A lone phenylalanine, set on a strand among small aliphatic side chains, is the only aromatic residue at this site on the BRCT domain of DNA ligase from Rhodococcus jostii. The binder is a nanobody with three binding loops, CDR1 to CDR3. All structures and binding effects here are computed, not measured.

Target: SIPRNLEGLSIVVTGSLETFSRDQAKEAILIRGGKAAGSVSKKTAFVVVGESPGSKHDKAVELGVPVLDEDGFRRLLEGGPDAVAESGV

Starting nanobody: EVQLVESGGGVVQPGGSLRLSCAASGFVFRVYIMYWYRQAAGIERELIASITYGGRAKYVDSVKGRFTISRDNSENTMYLQMNSLRAEDTGLYYCAKHKLMIYTSSGYHPSDEIVWGQGTLVTVSS

Co-folded model of the target and the binder:
Amino acid sequence: SIPRNLEGLSIVVTGSLETFSRDQAKEAILIRGGKAAGSVSKKTAFVVVGESPGSKHDKAVELGVPVLDEDGFRRLLEGGPDAVAESGV
Amino acid sequence: EVQLVESGGGVVQPGGSLRLSCAASGFVFRVYIMYWYRQAAGIERELIASITYGGRAKYVDSVKGRFTISRDNSENTMYLQMNSLRAEDTGLYYCAKHKLMIYTSSGYHPSDEIVWGQGTLVTVSS
Repeated sequence: SIPRNLEGLSIVVTGSLETFSRDQAKEAILIRGGKAAGSVSKKTAFVVVGESPGSKHDKAVELGVPVLDEDGFRRLLEGGPDAVAESGV
Repeated sequence: EVQLVESGGGVVQPGGSLRLSCAASGFVFRVYIMYWYRQAAGIERELIASITYGGRAKYVDSVKGRFTISRDNSENTMYLQMNSLRAEDTGLYYCAKHKLMIYTSSGYHPSDEIVWGQGTLVTVSS
């Protein structure tokens, strides 16, 4: 079974990912207890940025919402927020 | 607006204890690495402890074994339990976070900009 390691986290995906379709990315978030949100707010936990991300990336930088590339997103899915934070040690 | 509000500072004798709190608002607290810094007179602010989302803590050698950082993600609050206080622990204590965290395959890249609280004063004197 898939752990619910994103429980209660709102995540925005913007731009095009290489290995996930938009629907695959949304499903990956939902099955782990997260919410796949359409807009960036101060309640957004992460913004996942693919190619050509547009205004949602700009909003994330403005609001200080953590930004992930696709590799960061894979780490998030595998181990939750701590796996992302520990990757930079 | 991001706010970090420290409390719990005071005057204690050497060997005493204090518990500091940092109330956080305006961001998703539970996904940030949070930090305690301190500043003694005439010295730059120094990092003393950090804590991850899941509660994994790191400390500088000078406080290791005496201080314990912790967090309550449901209350958006971080704590610093300070035991066996010494005169050299006197200073202004700040909670902090980086304004932005970027996570890539090569690791995480915190912004240079740090968001600071107002600080809470700890004085250790006989």

Numbering runs sequentially along each chain, not by an antibody scheme. Every substitution is in the nanobody, and each mutant is compared with the template, the best design so far.

Is it favourable to change arginine 30 to asparagine, glycine 54 to tyrosine and glycine 107 to tyrosine?

Result: No, it is predicted to be unfavourable. In the template, Arg30 hydrogen-bonds to the backbone of target Gly8, and the Gly54 backbone to target Asp82. The mutant cannot be placed reliably, so the cause is unclear.

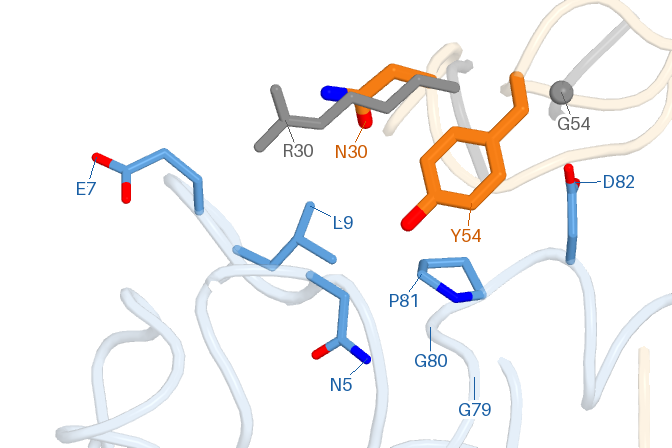
Glycine 54 to tyrosine and arginine 30 to asparagine near target Leu9 and Asp82, with old side chains gray, new ones orange and target residues blue. These views use one predicted model apiece and draw its polar contacts as dashes; the text follows the consensus of the predictions, so the two can differ.

Is combining valine 31 to leucine, arginine 56 to alanine and tyrosine 103 to arginine an upgrade or a downgrade?

Result: A predicted downgrade, with no dependable structure. Alanine cannot keep Arg56's salt bridge to target Glu86, though the other substitutions may also disturb hydrophobic packing.

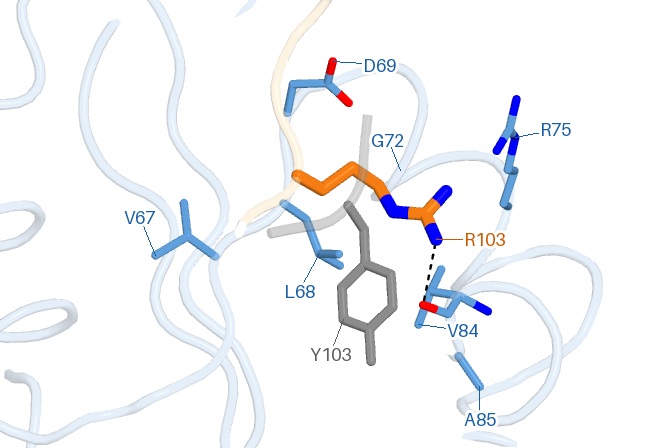
Tyrosine 103 to arginine beside target Leu68, Arg75 and Val84.

How is binding affected by tyrosine 53 to lysine with tyrosine 103 to proline?

Result: Negatively, the prediction says, and the binding mode is uncertain. The template's Tyr103, in CDR3, pairs its backbone with target Val67 and Asp69. Proline lacks an amide hydrogen and could break that pairing.

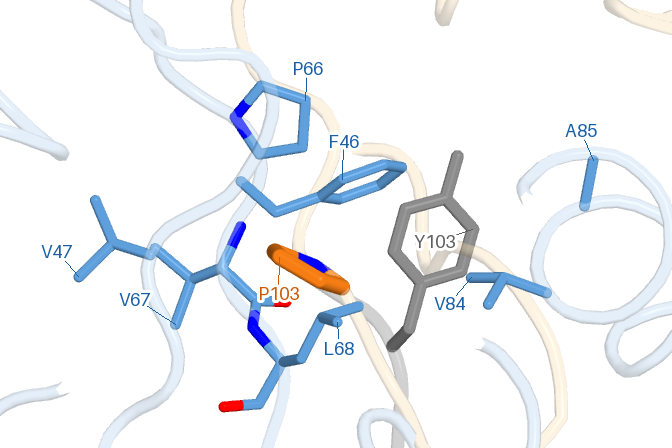
Tyrosine 103 to proline, overlaid on the template's pose, near target Val67 and Leu68.

Does changing lysine 99 to threonine, leucine 100 to histidine and threonine 104 to aspartate sacrifice binding strength?

Result: Yes, predicted strength is sacrificed. No clear complex emerges, but histidine may suit target Val61 less well than leucine, and aspartate may repel target Asp69.

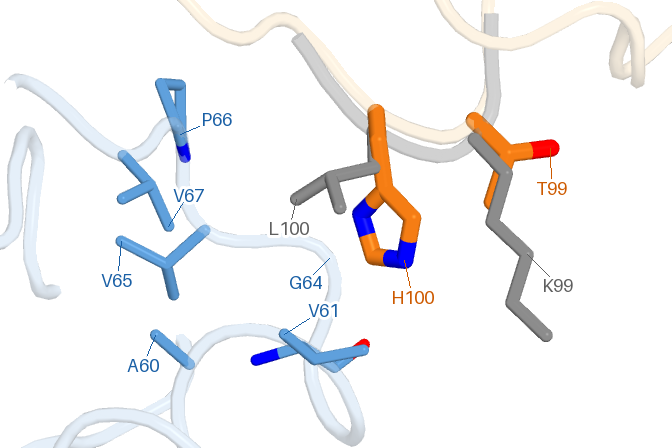
Leucine 100 to histidine and lysine 99 to threonine near target Val61 and Gly64.

Good or bad for binding: tyrosine 103 to asparagine?

Result: Bad, as computed, leaving the nanobody's placement in doubt. Asparagine could make the same backbone bonds, so the likely loss is the ring's packing against target Leu68 and Val84.

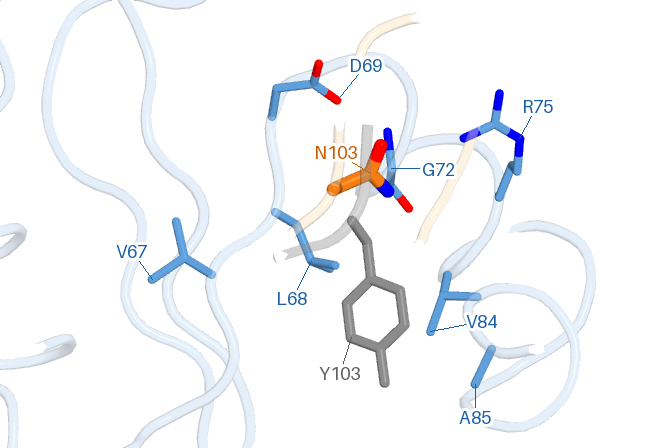
Tyrosine 103 to asparagine beside target Leu68 and Val84.

Would arginine 30 to tyrosine, tyrosine 53 to arginine and serine 105 to leucine be favourable together?

Result: No, unfavourable in the prediction. The original residues lie against target Leu9, Pro81 and Asp71, respectively. Without a trustworthy mutant structure, the contacts cannot explain the loss.

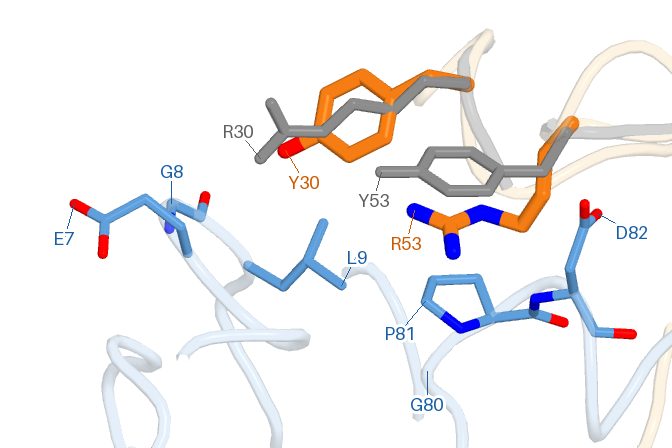
Tyrosine 53 to arginine and arginine 30 to tyrosine, overlaid on the template's pose, near target Leu9 and Pro81.

Is tyrosine 53 to phenylalanine with lysine 99 to tyrosine an upgrade or a downgrade?

Result: A predicted upgrade, and both enter the template. Lys99 only grazes target Gly64, whereas Tyr99 rests on it and hydrogen-bonds to the backbone of target Glu62. Phe53 still meets target Pro81 and Asp82 but loses a backbone bond. Tyr99's contacts could explain the gain, though neither substitution is tested alone.

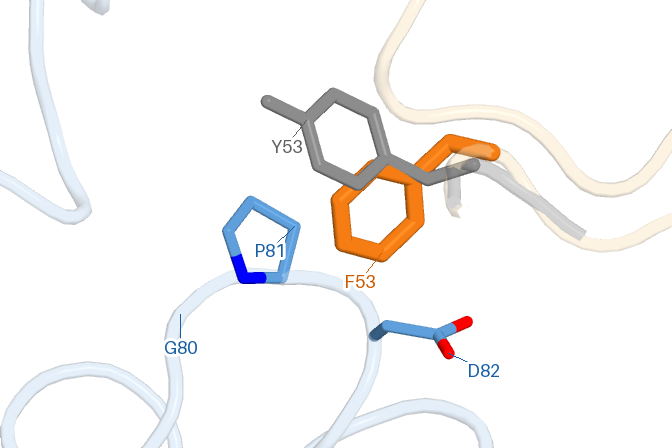
Tyrosine 53 to phenylalanine beside target Pro81 and Asp82.

How is binding affected by leucine 100 to phenylalanine?

Result: Very negatively, by computation. Leu100 fits against target Val61 and Gly64, while the mutant finds no convincing fit. The spot probably cannot accommodate a rigid ring, however hydrophobic.

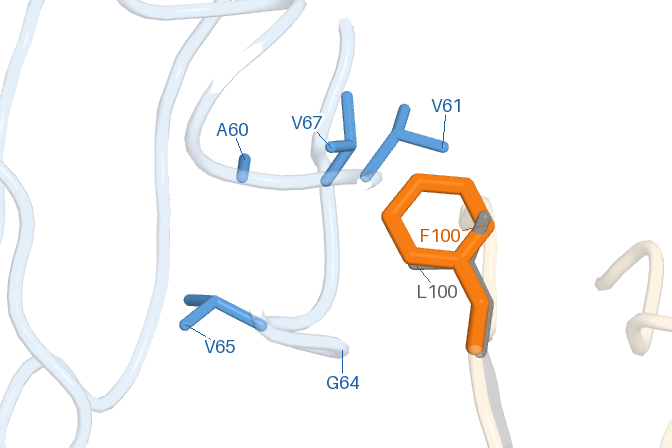
Leucine 100 to phenylalanine beside target Val61 and Gly64.

Does tyrosine 108 to histidine sacrifice binding strength?

Result: No, predicted strength is roughly preserved. Tyr108 leans on target Gly88, which histidine merely brushes, suggesting that this contact matters little. The template keeps tyrosine.

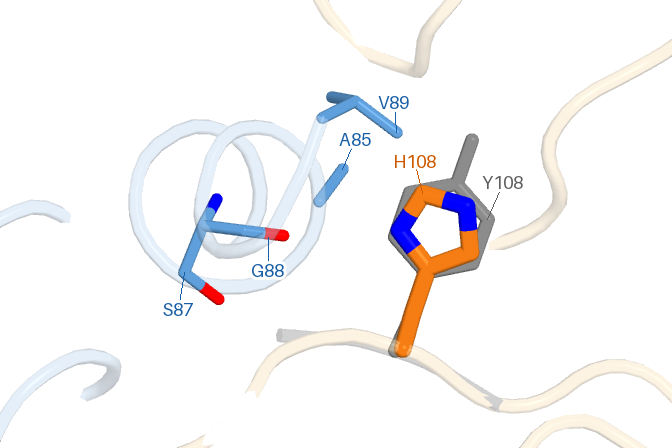
Tyrosine 108 to histidine near target Ser87 and Gly88.

Good or bad for binding: leucine 100 to arginine with isoleucine 102 to tryptophan?

Result: Bad, as modelled. Trp102 keeps contact with target Val67 and adds His57, while Arg100 keeps target Val61 but loses Gly64. The added packing may not repay putting a charge on a nonpolar surface.

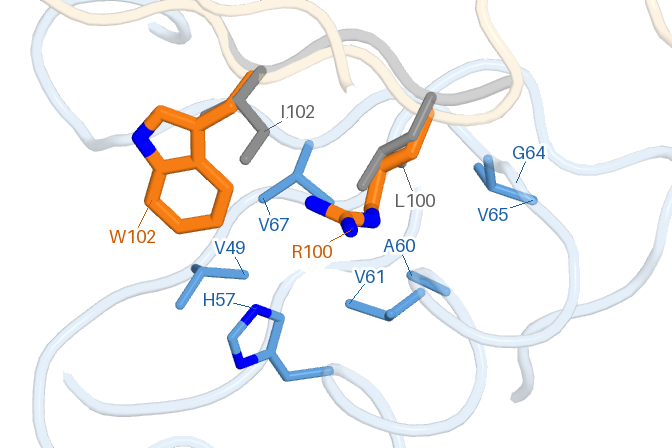
Leucine 100 to arginine and isoleucine 102 to tryptophan near target His57, Val61 and Val67.

Is it favourable to change arginine 30 to serine, methionine 101 to glutamine and tyrosine 108 to phenylalanine?

Result: Yes, it is predicted to be favourable, and all three are carried forward. Gln101 retains the backbone pairing with target Val67, but Ser30 and Phe108 make no lasting contact, and Phe53 leaves target Asp82. These contacts do not explain the gain.

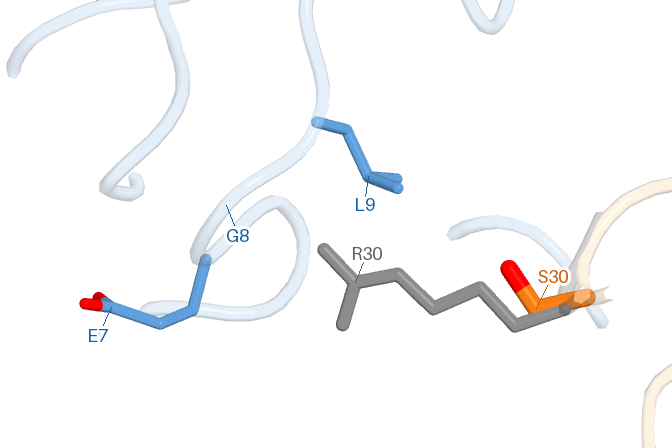
Arginine 30 to serine near target Glu7, Gly8 and Leu9.

Is valine 31 to leucine with leucine 100 to valine an upgrade or a downgrade?

Result: A large predicted downgrade, without a credible complex. Leucine may crowd target Ala45 and Phe46, where Val31 sits, and valine may fall short of target Val61.

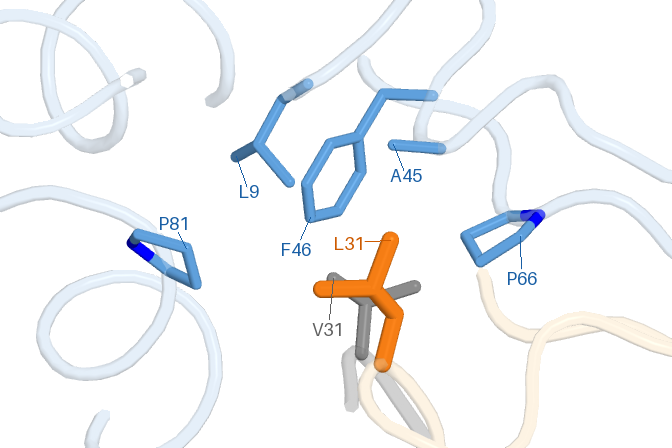
Valine 31 to leucine beside target Ala45 and Phe46.

How is binding affected by arginine 56 to tyrosine, tyrosine 99 to valine and leucine 100 to valine?

Result: Very negatively, in the prediction. The geometry is unresolved, but the new side chains can reproduce neither the salt bridge to target Glu86 nor the hydrogen bond to target Glu62.

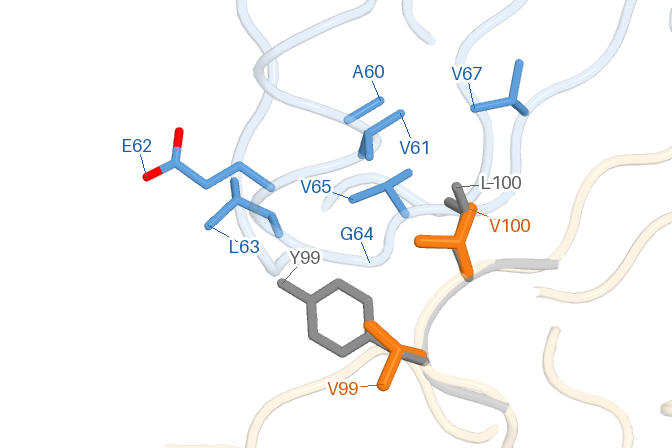
Leucine 100 to valine and tyrosine 99 to valine near target Val61 and Glu62.

Does valine 31 to threonine with serine 105 to aspartate sacrifice binding strength?

Result: Yes, computed strength falls. Thr31 stays against target Ala45 and Phe46 and adds a hydrogen bond to the Ala45 backbone, while Asp105 sits close to target Asp69. Charge repulsion, a hydroxyl in a hydrophobic patch, or both could be responsible.

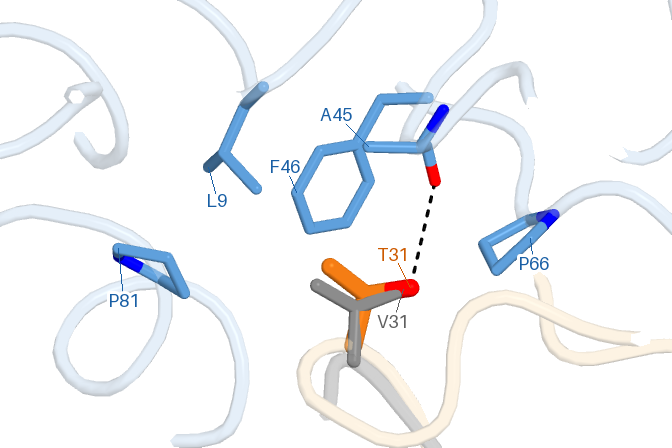
Valine 31 to threonine beside target Ala45 and Phe46.

Good or bad for binding: tyrosine 32 to asparagine?

Result: Good, by a large predicted margin, and Asn32 joins the template. It gives up tyrosine's hydrogen bond to the backbone of target Gly64 and most contact with target Pro66. However, Val31 now reaches target Pro81, and Phe108 target Gly88. The smaller residue may let the loops settle better.

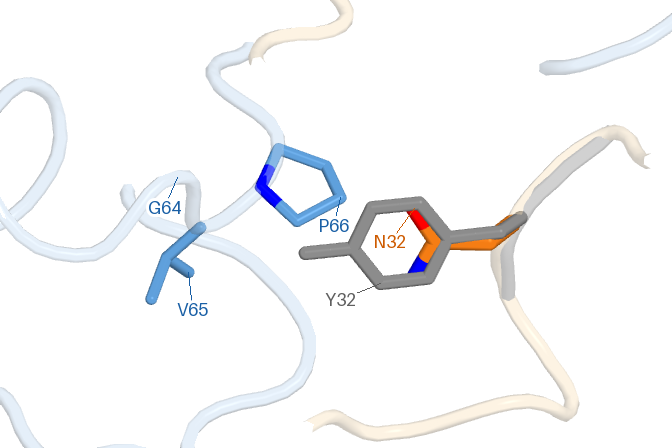
Tyrosine 32 to asparagine near target Gly64 and Pro66.

Would arginine 56 to serine with leucine 100 to alanine be favourable?

Result: No, it is predicted to be strongly unfavourable. Ser56 loses target Glu86, Ala100 loses target Val61, and the Thr104 backbone no longer bonds to target Arg75. Both new side chains seem too short for their partners.

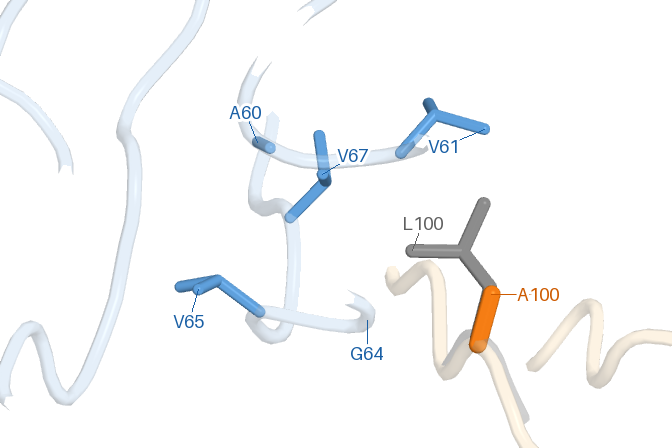
Leucine 100 to alanine near target Val61 and Gly64.

Is combining asparagine 32 to leucine, serine 50 to arginine and tyrosine 99 to aspartate an upgrade or a downgrade?

Result: A steep computed downgrade. Leu32 and Arg50 gain packing against target Pro66 and Val89, respectively, but Asp99 loses tyrosine's hold on target Glu62 and may be repelled by it. A hydrophobic residue at position 32 could also hurt.

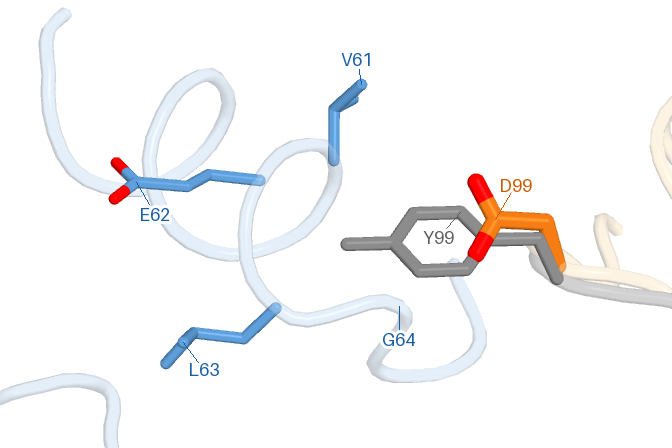
Tyrosine 99 to aspartate near target Glu62 and Gly64.

How is binding affected by serine 30 to tyrosine, phenylalanine 53 to leucine and tyrosine 103 to proline?

Result: Very negatively, as predicted, with no settled arrangement. Two rings that cover target Val84 disappear, and proline again probably disrupts backbone pairing.

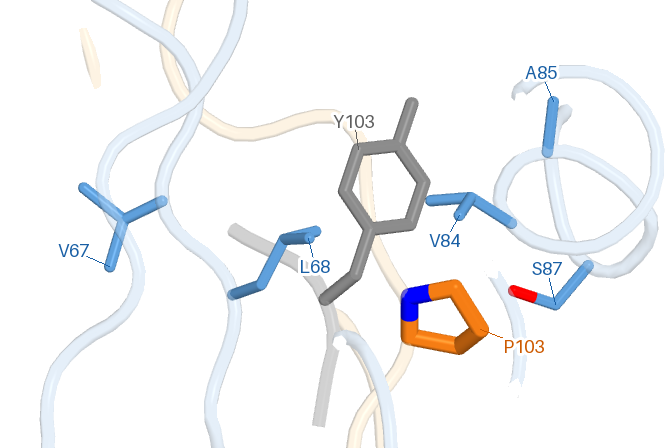
Tyrosine 103 to proline, overlaid on the template's pose, near target Leu68 and Val84.

The best design overall carries arginine 30 to serine, tyrosine 32 to asparagine, tyrosine 53 to phenylalanine, lysine 99 to tyrosine, methionine 101 to glutamine and tyrosine 108 to phenylalanine. It is predicted to bind far better than the start, through a confidently modelled interface.

Final nanobody: EVQLVESGGGVVQPGGSLRLSCAASGFVFSVNIMYWYRQAAGIERELIASITFGGRAKYVDSVKGRFTISRDNSENTMYLQMNSLRAEDTGLYYCAKHYLQIYTSSGFHPSDEIVWGQGTLVTVSS

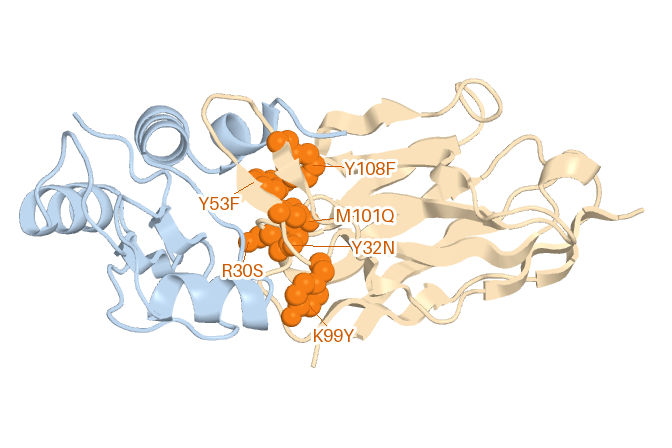
The whole final complex, with the target pale blue, the nanobody pale orange and side chains that differ from the start as orange spheres.

The predictions favour a binder whose CDR3 backbone, at positions 101 and 103, pairs with target Val67 and Asp69, flanked by well-fitted hydrophobic side chains. Single substitutions support Leu100 against target Val61, Tyr103 against target Leu68 and Val84, and the smaller, polar asparagine over tyrosine at position 32.

Less directly, combined substitutions point to a compact Val31 beside target Phe46, an aromatic residue 53 on target Pro81, a long, basic Arg56 near target Glu86, and Tyr99 reaching the backbone of target Glu62. The predictions argue against proline in the paired backbone, acidic residues near target Glu62 or Asp69, and a ring, a charge or a shorter side chain in place of the binder's Leu100.